# Tuning a minibinder against a YrhA family protein

The target is a YrhA family protein from an unclassified Brenneria.

Target sequence: MTEIEAVVIMINRLADQLGYPKTPGYQGPLPYYDFGRKIAIDQPHFWQEYGAFVRLTDGFEIDGTRICGIESDEESSEYNRLKDNNDWLTLIPELYNDSMDGLIVIGADGTDTFVYDTASQRFEARDRIAIDTAYSSYGTLAELLAELVKQLMDVNQEYDRN

Starting binder: SELEAELKRLKREADDLLKKMRKFPEGKGTLEEIQEEARKTEKTIADLEERIANSTDEEEIYKLKIILQIFANSLSYLKRLIRKAEAEARQ

The two are predicted to dock like this:
Amino acid sequence: MTEIEAVVIMINRLADQLGYPKTPGYQGPLPYYDFGRKIAIDQPHFWQEYGAFVRLTDGFEIDGTRICGIESDEESSEYNRLKDNNDWLTLIPELYNDSMDGLIVIGADGTDTFVYDTASQRFEARDRIAIDTAYSSYGTLAELLAELVKQLMDVNQEYDRN
Amino acid sequence: SELEAELKRLKREADDLLKKMRKFPEGKGTLEEIQEEARKTEKTIADLEERIANSTDEEEIYKLKIILQIFANSLSYLKRLIRKAEAEARQ
Repeated sequence: MTEIEAVVIMINRLADQLGYPKTPGYQGPLPYYDFGRKIAIDQPHFWQEYGAFVRLTDGFEIDGTRICGIESDEESSEYNRLKDNNDWLTLIPELYNDSMDGLIVIGADGTDTFVYDTASQRFEARDRIAIDTAYSSYGTLAELLAELVKQLMDVNQEYDRN
Repeated sequence: SELEAELKRLKREADDLLKKMRKFPEGKGTLEEIQEEARKTEKTIADLEERIANSTDEEEIYKLKIILQIFANSLSYLKRLIRKAEAEARQ
């Protein structure tokens, strides 16, 4: 079992435990997006990692932590699409920060934005306001997601013990 | 434009909320304060939903839905903080 498969199993268990819908894997061809913002069109490491994830679950949102999918489920498709989350940054100038150049936005929580930094080829958690400040940086998407799952489990295990 | 001015106002409101949400886990907010921010956020969401429902301008609807998502995500996070604070109060 791959690391990404293992973390998606844990994501789906959390969704069941907390009453969130589980999202089926994306079955279509991986898209060829032009993200703009000085991001080269050819991003093989990103699509290898993110592609493996969306084949298992087309994004998720649990307890305020969300990761984008390609088409997403019916309830969150307009909010949680990878393309839309990156189009905002050029279509709504009030949301744009030039520190977002070279960053593919893949999700967020209440205080952080999750990105793929195309210059370093790493998956990171960054401050939603001061986007140039990375709190964590990982070589794989599975590593980032495992940390997010751990944070969600820690909060919810406290409630279960009580 | 009117939409542009509204988007700027909503962005400032979202940024102000984010600054507060950073402080709450550090013990710099009471349960009552977190609950008040959640109530304000629920009102902002309801106002956005009404405006989206009454609009026929596809560009306006799209941009307002993007802003709505920011507040919906923040509300989910505030609810996490409230559950944690309530659980701590029971101990």

Every structure and binding outcome here is a computational prediction, not a measurement.

## Helix 3 and its neighbours

Problem: The binder's K63, on helix 3, rests against the target's I92. What does K63→R do?

Solution: Computed binding goes down, and the model cannot place the binder reliably. The charge is unchanged, so arginine's broader tip may be the difficulty. The starting design remains the current lead.

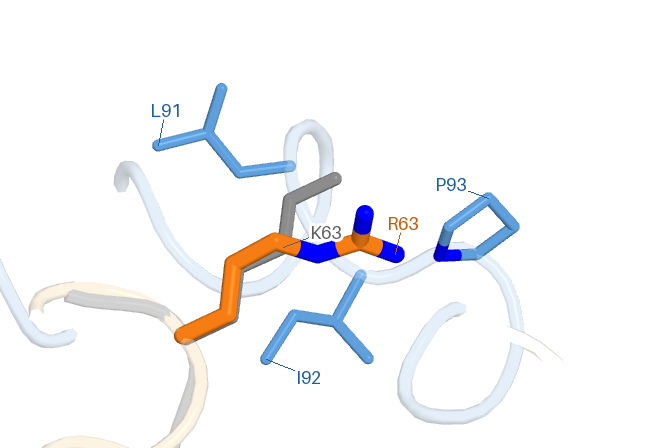
K63→R near target L91, I92 and P93, with the old side chain gray, the new one orange and target residues blue. In every panel, a dashed line is a polar contact in that particular model; only those that persist from model to model count as bonds in the text.

Problem: Binder N73 hydrogen-bonds to the backbone of target G64. Does lengthening it with N73→Q matter?

Solution: The prediction hardly moves, and asparagine stays. Glutamine keeps that bond and adds others to the target's R66 and A108 backbone, but the extra contacts bring no clear benefit.

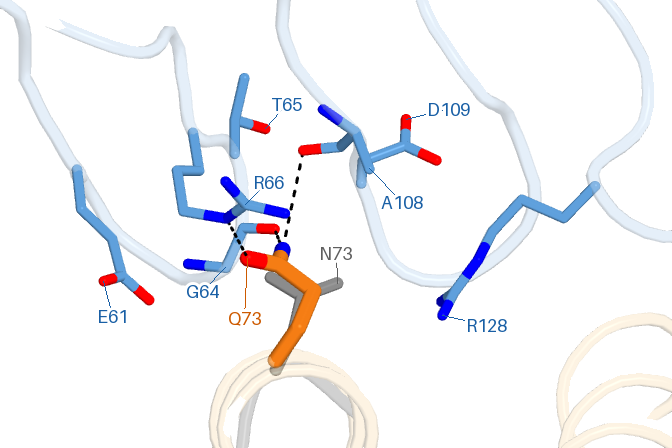
N73→Q among target G64, R66, A108 and D109.

Problem: Binder I67 only grazes target L95. How does I67→R fare?

Solution: By the model, this variant is far less likely to bind, and no dependable arrangement emerges. A charged group is probably a poor neighbour for the greasy leucine.

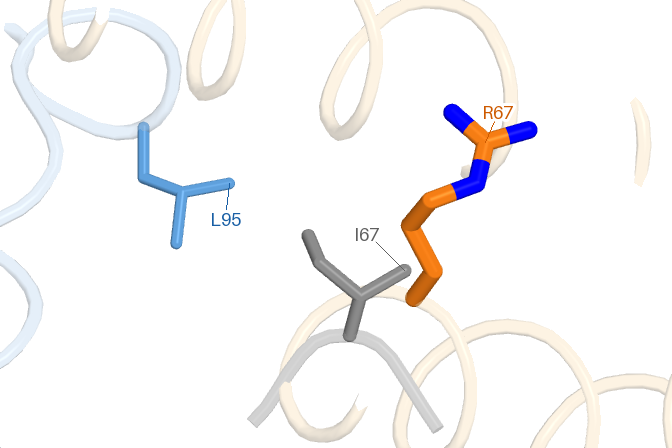
I67→R beside target L95, overlaid on the earlier design's pose.

## Around helix 1

Problem: Binder L7, early in helix 1, brushes the target's I92 and E94. What follows from L7→P?

Solution: Computed binding holds about level, and the mutation is not kept. Proline makes no lasting target contact, while binder K65 now meets target Y79. Proline usually disrupts helices, and the contacts do not explain this tolerance.

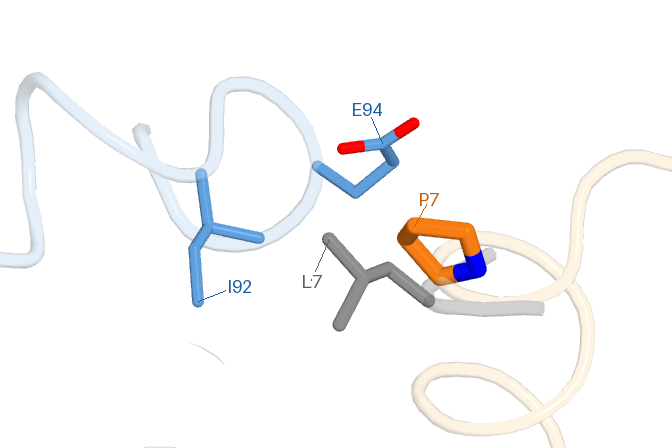
L7→P near target I92 and E94.

Problem: Binder R22 forms a salt bridge with target D127 and hydrogen-bonds to Y135 and the T111 backbone. On helix 3, I66 lies against target W88 and I92, and S76 skims target E61, D63 and G64. What about R22→F/I66→M/S76→Y?

Solution: The trio lowers computed binding and leaves the binder's placement uncertain. Lost polar bonds or added bulk could be responsible, but no single mutation can be blamed.

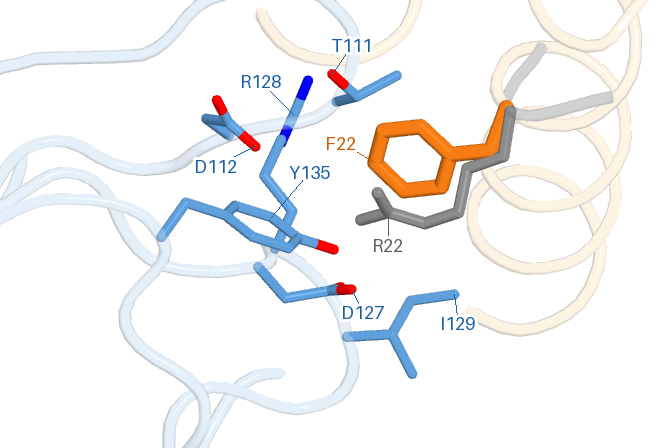
R22→F near target T111, D127 and Y135, overlaid on the earlier design's pose.

Problem: Binder L18 sits against the target's T111, R128 and I129. What happens with L18→F?

Solution: Computed binding rises sharply, making this the current lead. Phenylalanine contacts target R128 and I129, and its flat ring plausibly covers their nonpolar portions better. On helix 3, N73 gains a hydrogen bond to target E61, and Y77 meets target D109.

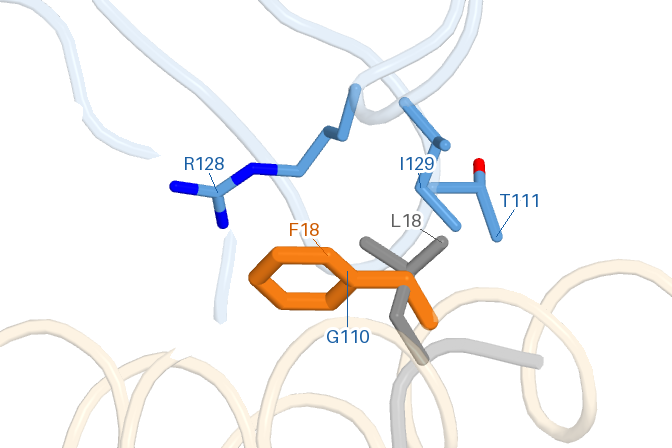
L18→F with target G110, T111, R128 and I129.

## Near the target's aspartates

Problem: Binder R83, late in helix 3, forms a salt bridge with target D63, and both touches target Y159 and bonds to its backbone. How does R83→L compare?

Solution: It is much less likely to bind, by the model. Leucine still touches Y159 but can make neither polar link, and binder R80 loses its hydrogen bond to target T65. Nonpolar contact alone seems insufficient here.

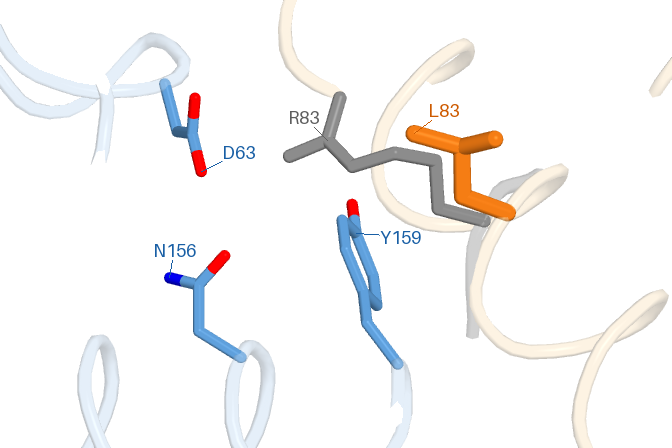
R83→L beside target D63, N156 and Y159.

Problem: In the current lead, R22 pairs with the target's D112 and D127, bonds to the T111 backbone and touches Y135. What does reversing its charge with R22→E do?

Solution: Computed binding goes up, and E22 joins F18 in the current lead. Glutamate hydrogen-bonds to target Y135 but sits near the like-charged D127, so local chemistry hardly explains the gain. Changes elsewhere may contribute: binder L7 meets target L95, while binder D15 and Y62 hydrogen-bond to target N97 and W88, respectively.

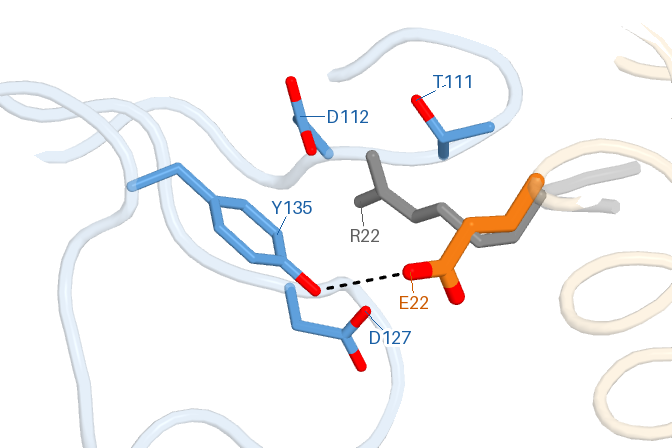
R22→E among target T111, D112, D127 and Y135.

Problem: Next door, binder M21 lies against target G110. Does M21→L change anything?

Solution: The model rates binding as less likely. Leucine still touches G110, but binder D15 loses its bond to target N97, and binder R80 lets go of the target's D63 backbone and V155. Flexible, unbranched methionine may let the helices settle better.

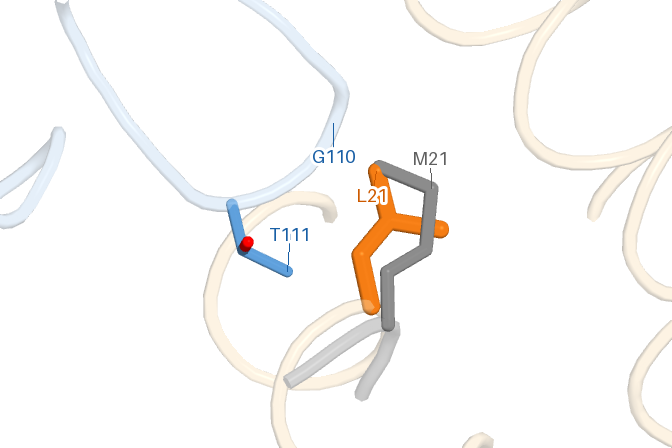
M21→L next to target G110 and T111.

## Along the target's W88 to L95 stretch

Problem: Binder K63 still leans on target I92. What comes of the nonpolar swap K63→L?

Solution: Computed binding falls steeply. Leucine contacts target L91 instead, the binder shifts, and helix 1 loses contacts with target E94, L95 and N97. Since arginine also fared worse, lysine's slim shape and charged tip may both matter.

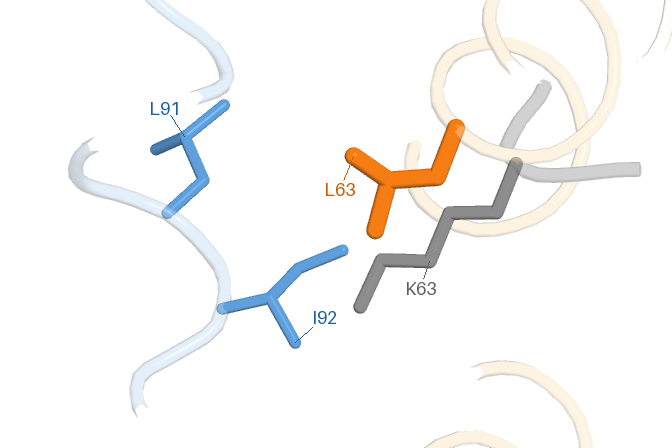
K63→L with target L91 and I92.

Problem: Binder F18 touches target R128 and I129, and binder I67 touches target L95. The binder's R80 forms a salt bridge with target D63 and a hydrogen bond with T65. What is the effect of F18→Y/I67→R/R80→D?

Solution: Binding becomes far less likely in the model, which finds no convincing complex. I67→R was already harmful alone, and aspartate could repel target D63, but their shares cannot be separated in this round.

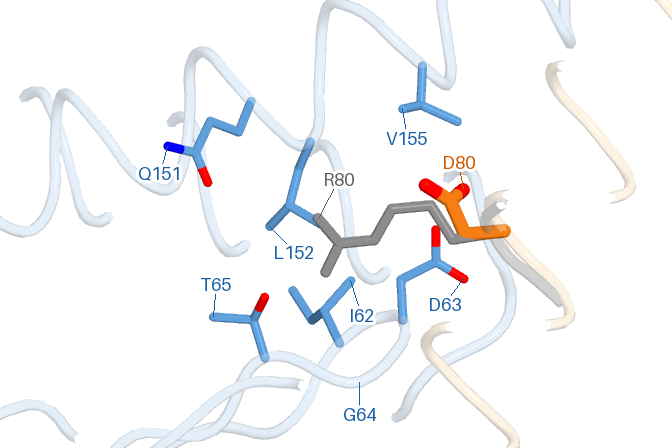
R80→D near target D63, T65 and V155, overlaid on the earlier design's pose.

Problem: Binder I66 presses against target W88. What does trimming it with I66→A do?

Solution: Computed binding improves, and the variant becomes the current lead. Alanine still touches W88, while binder Y62 gains a hydrogen bond to target D84. Binder K11 now meets target E94, and the like-charged binder E4 no longer does. A small side chain may let helix 3 seat more comfortably against the tryptophan.

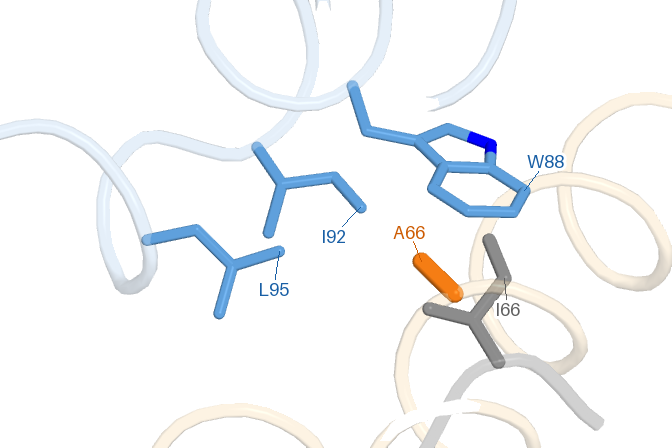
I66→A beside target W88, I92 and L95.

Problem: Binder A66 now offers target W88 just a methyl group. How does A66→L perform?

Solution: There is a large drop in computed binding. Binder L66 and I70 both touch W88, but binder Y62 loses its packing and backbone hydrogen bond there. This fits the idea that bulk at 66 hinders the tyrosine's fit.

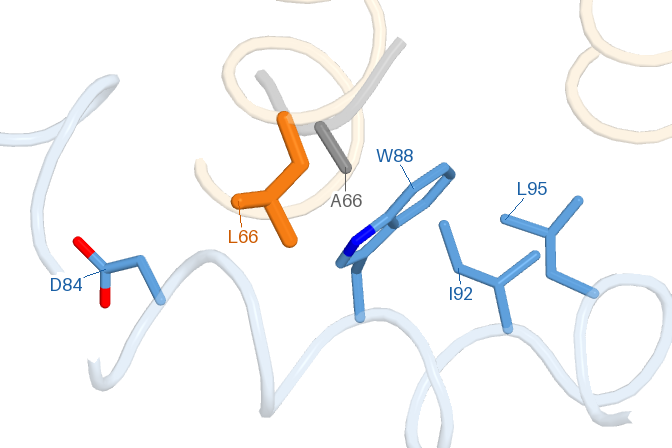
A66→L with target D84, W88, I92 and L95.

Problem: Binder Y62 hydrogen-bonds to target D84 and W88 and touches L91. Binder A66 also meets W88, while binder A72 has no regular partner. Where does Y62→L/A66→M/A72→R land?

Solution: Far below the current lead in computed binding. Leucine retains only target L91, methionine spreads across target Y79, D84, N85 and W88, and arginine just reaches target E78. Losing the tyrosine's bonds and crowding position 66 are plausible causes, though neither is isolated.

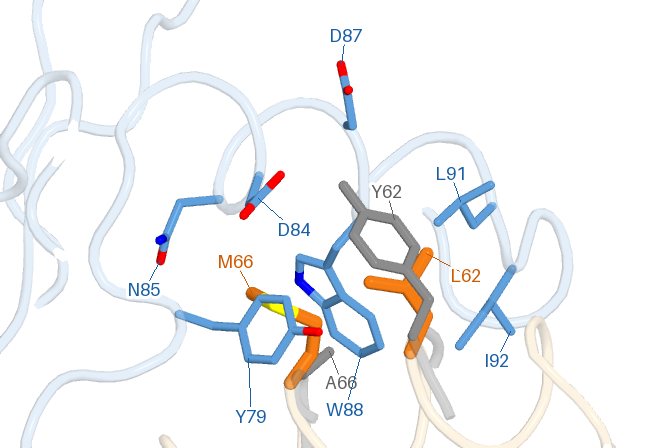
Y62→L/A66→M among target Y79, D84, N85, W88 and L91.

## The T111 and L95 patches

Problem: Binder E22 sits near the like-charged target D127, binder P25 has no consistent contact, and binder I67 lightly touches target L95. What does E22→R/P25→D/I67→F bring?

Solution: This variant is more likely to bind, by the model, and becomes the current lead. Arginine restores the salt bridges to target D112 and D127, aspartate grazes target T111, and phenylalanine rests on target L95. Fuller nonpolar contact may help, but the credit belongs to the set, especially as glutamate earlier outranked arginine at 22.

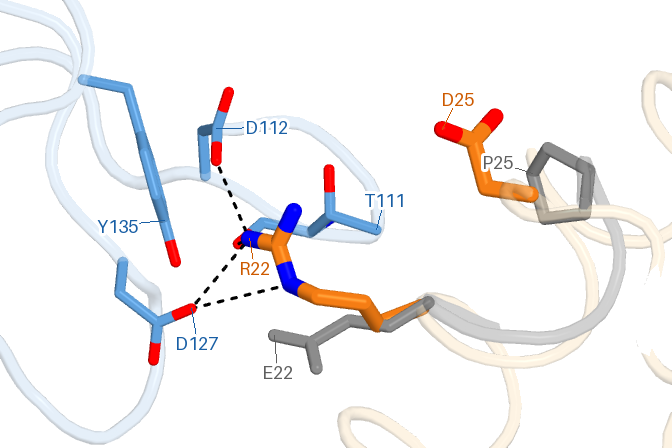
E22→R/P25→D near target T111, D112, D127 and Y135.

## The whole interface

That variant is the best overall. It carries L18→F/P25→D/I66→A/I67→F relative to the start, with far higher computed binding and a confidently modelled interface.

Its sequence: SELEAELKRLKREADDLFKKMRKFDEGKGTLEEIQEEARKTEKTIADLEERIANSTDEEEIYKLKAFLQIFANSLSYLKRLIRKAEAEARQ

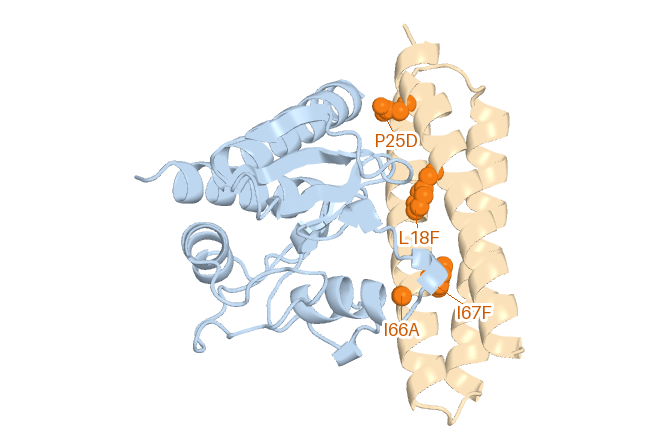
The final complex, with the target pale blue, the binder pale orange and side chains that differ from the start as orange spheres.

On the binder's helix 1, the predictions favor phenylalanine at 18 against target R128 and I129, and methionine over leucine at 21. Position 22 accepts either charge, despite the target's nearby aspartates.

On helix 3, they favor lysine at 63, a small residue at 66 facing target W88, and arginine at 83 pairing with target D63. The best design also uses Y62 to bond with target D84 and W88, a nonpolar F67 against target L95, and R80 beside target D63 and T65, though support for these choices comes mostly from combined mutations.

The changes to avoid, by the model, are arginine or leucine at 63, bulk at 66, arginine at 67, and trading the polar links at 83 for nonpolar contact alone.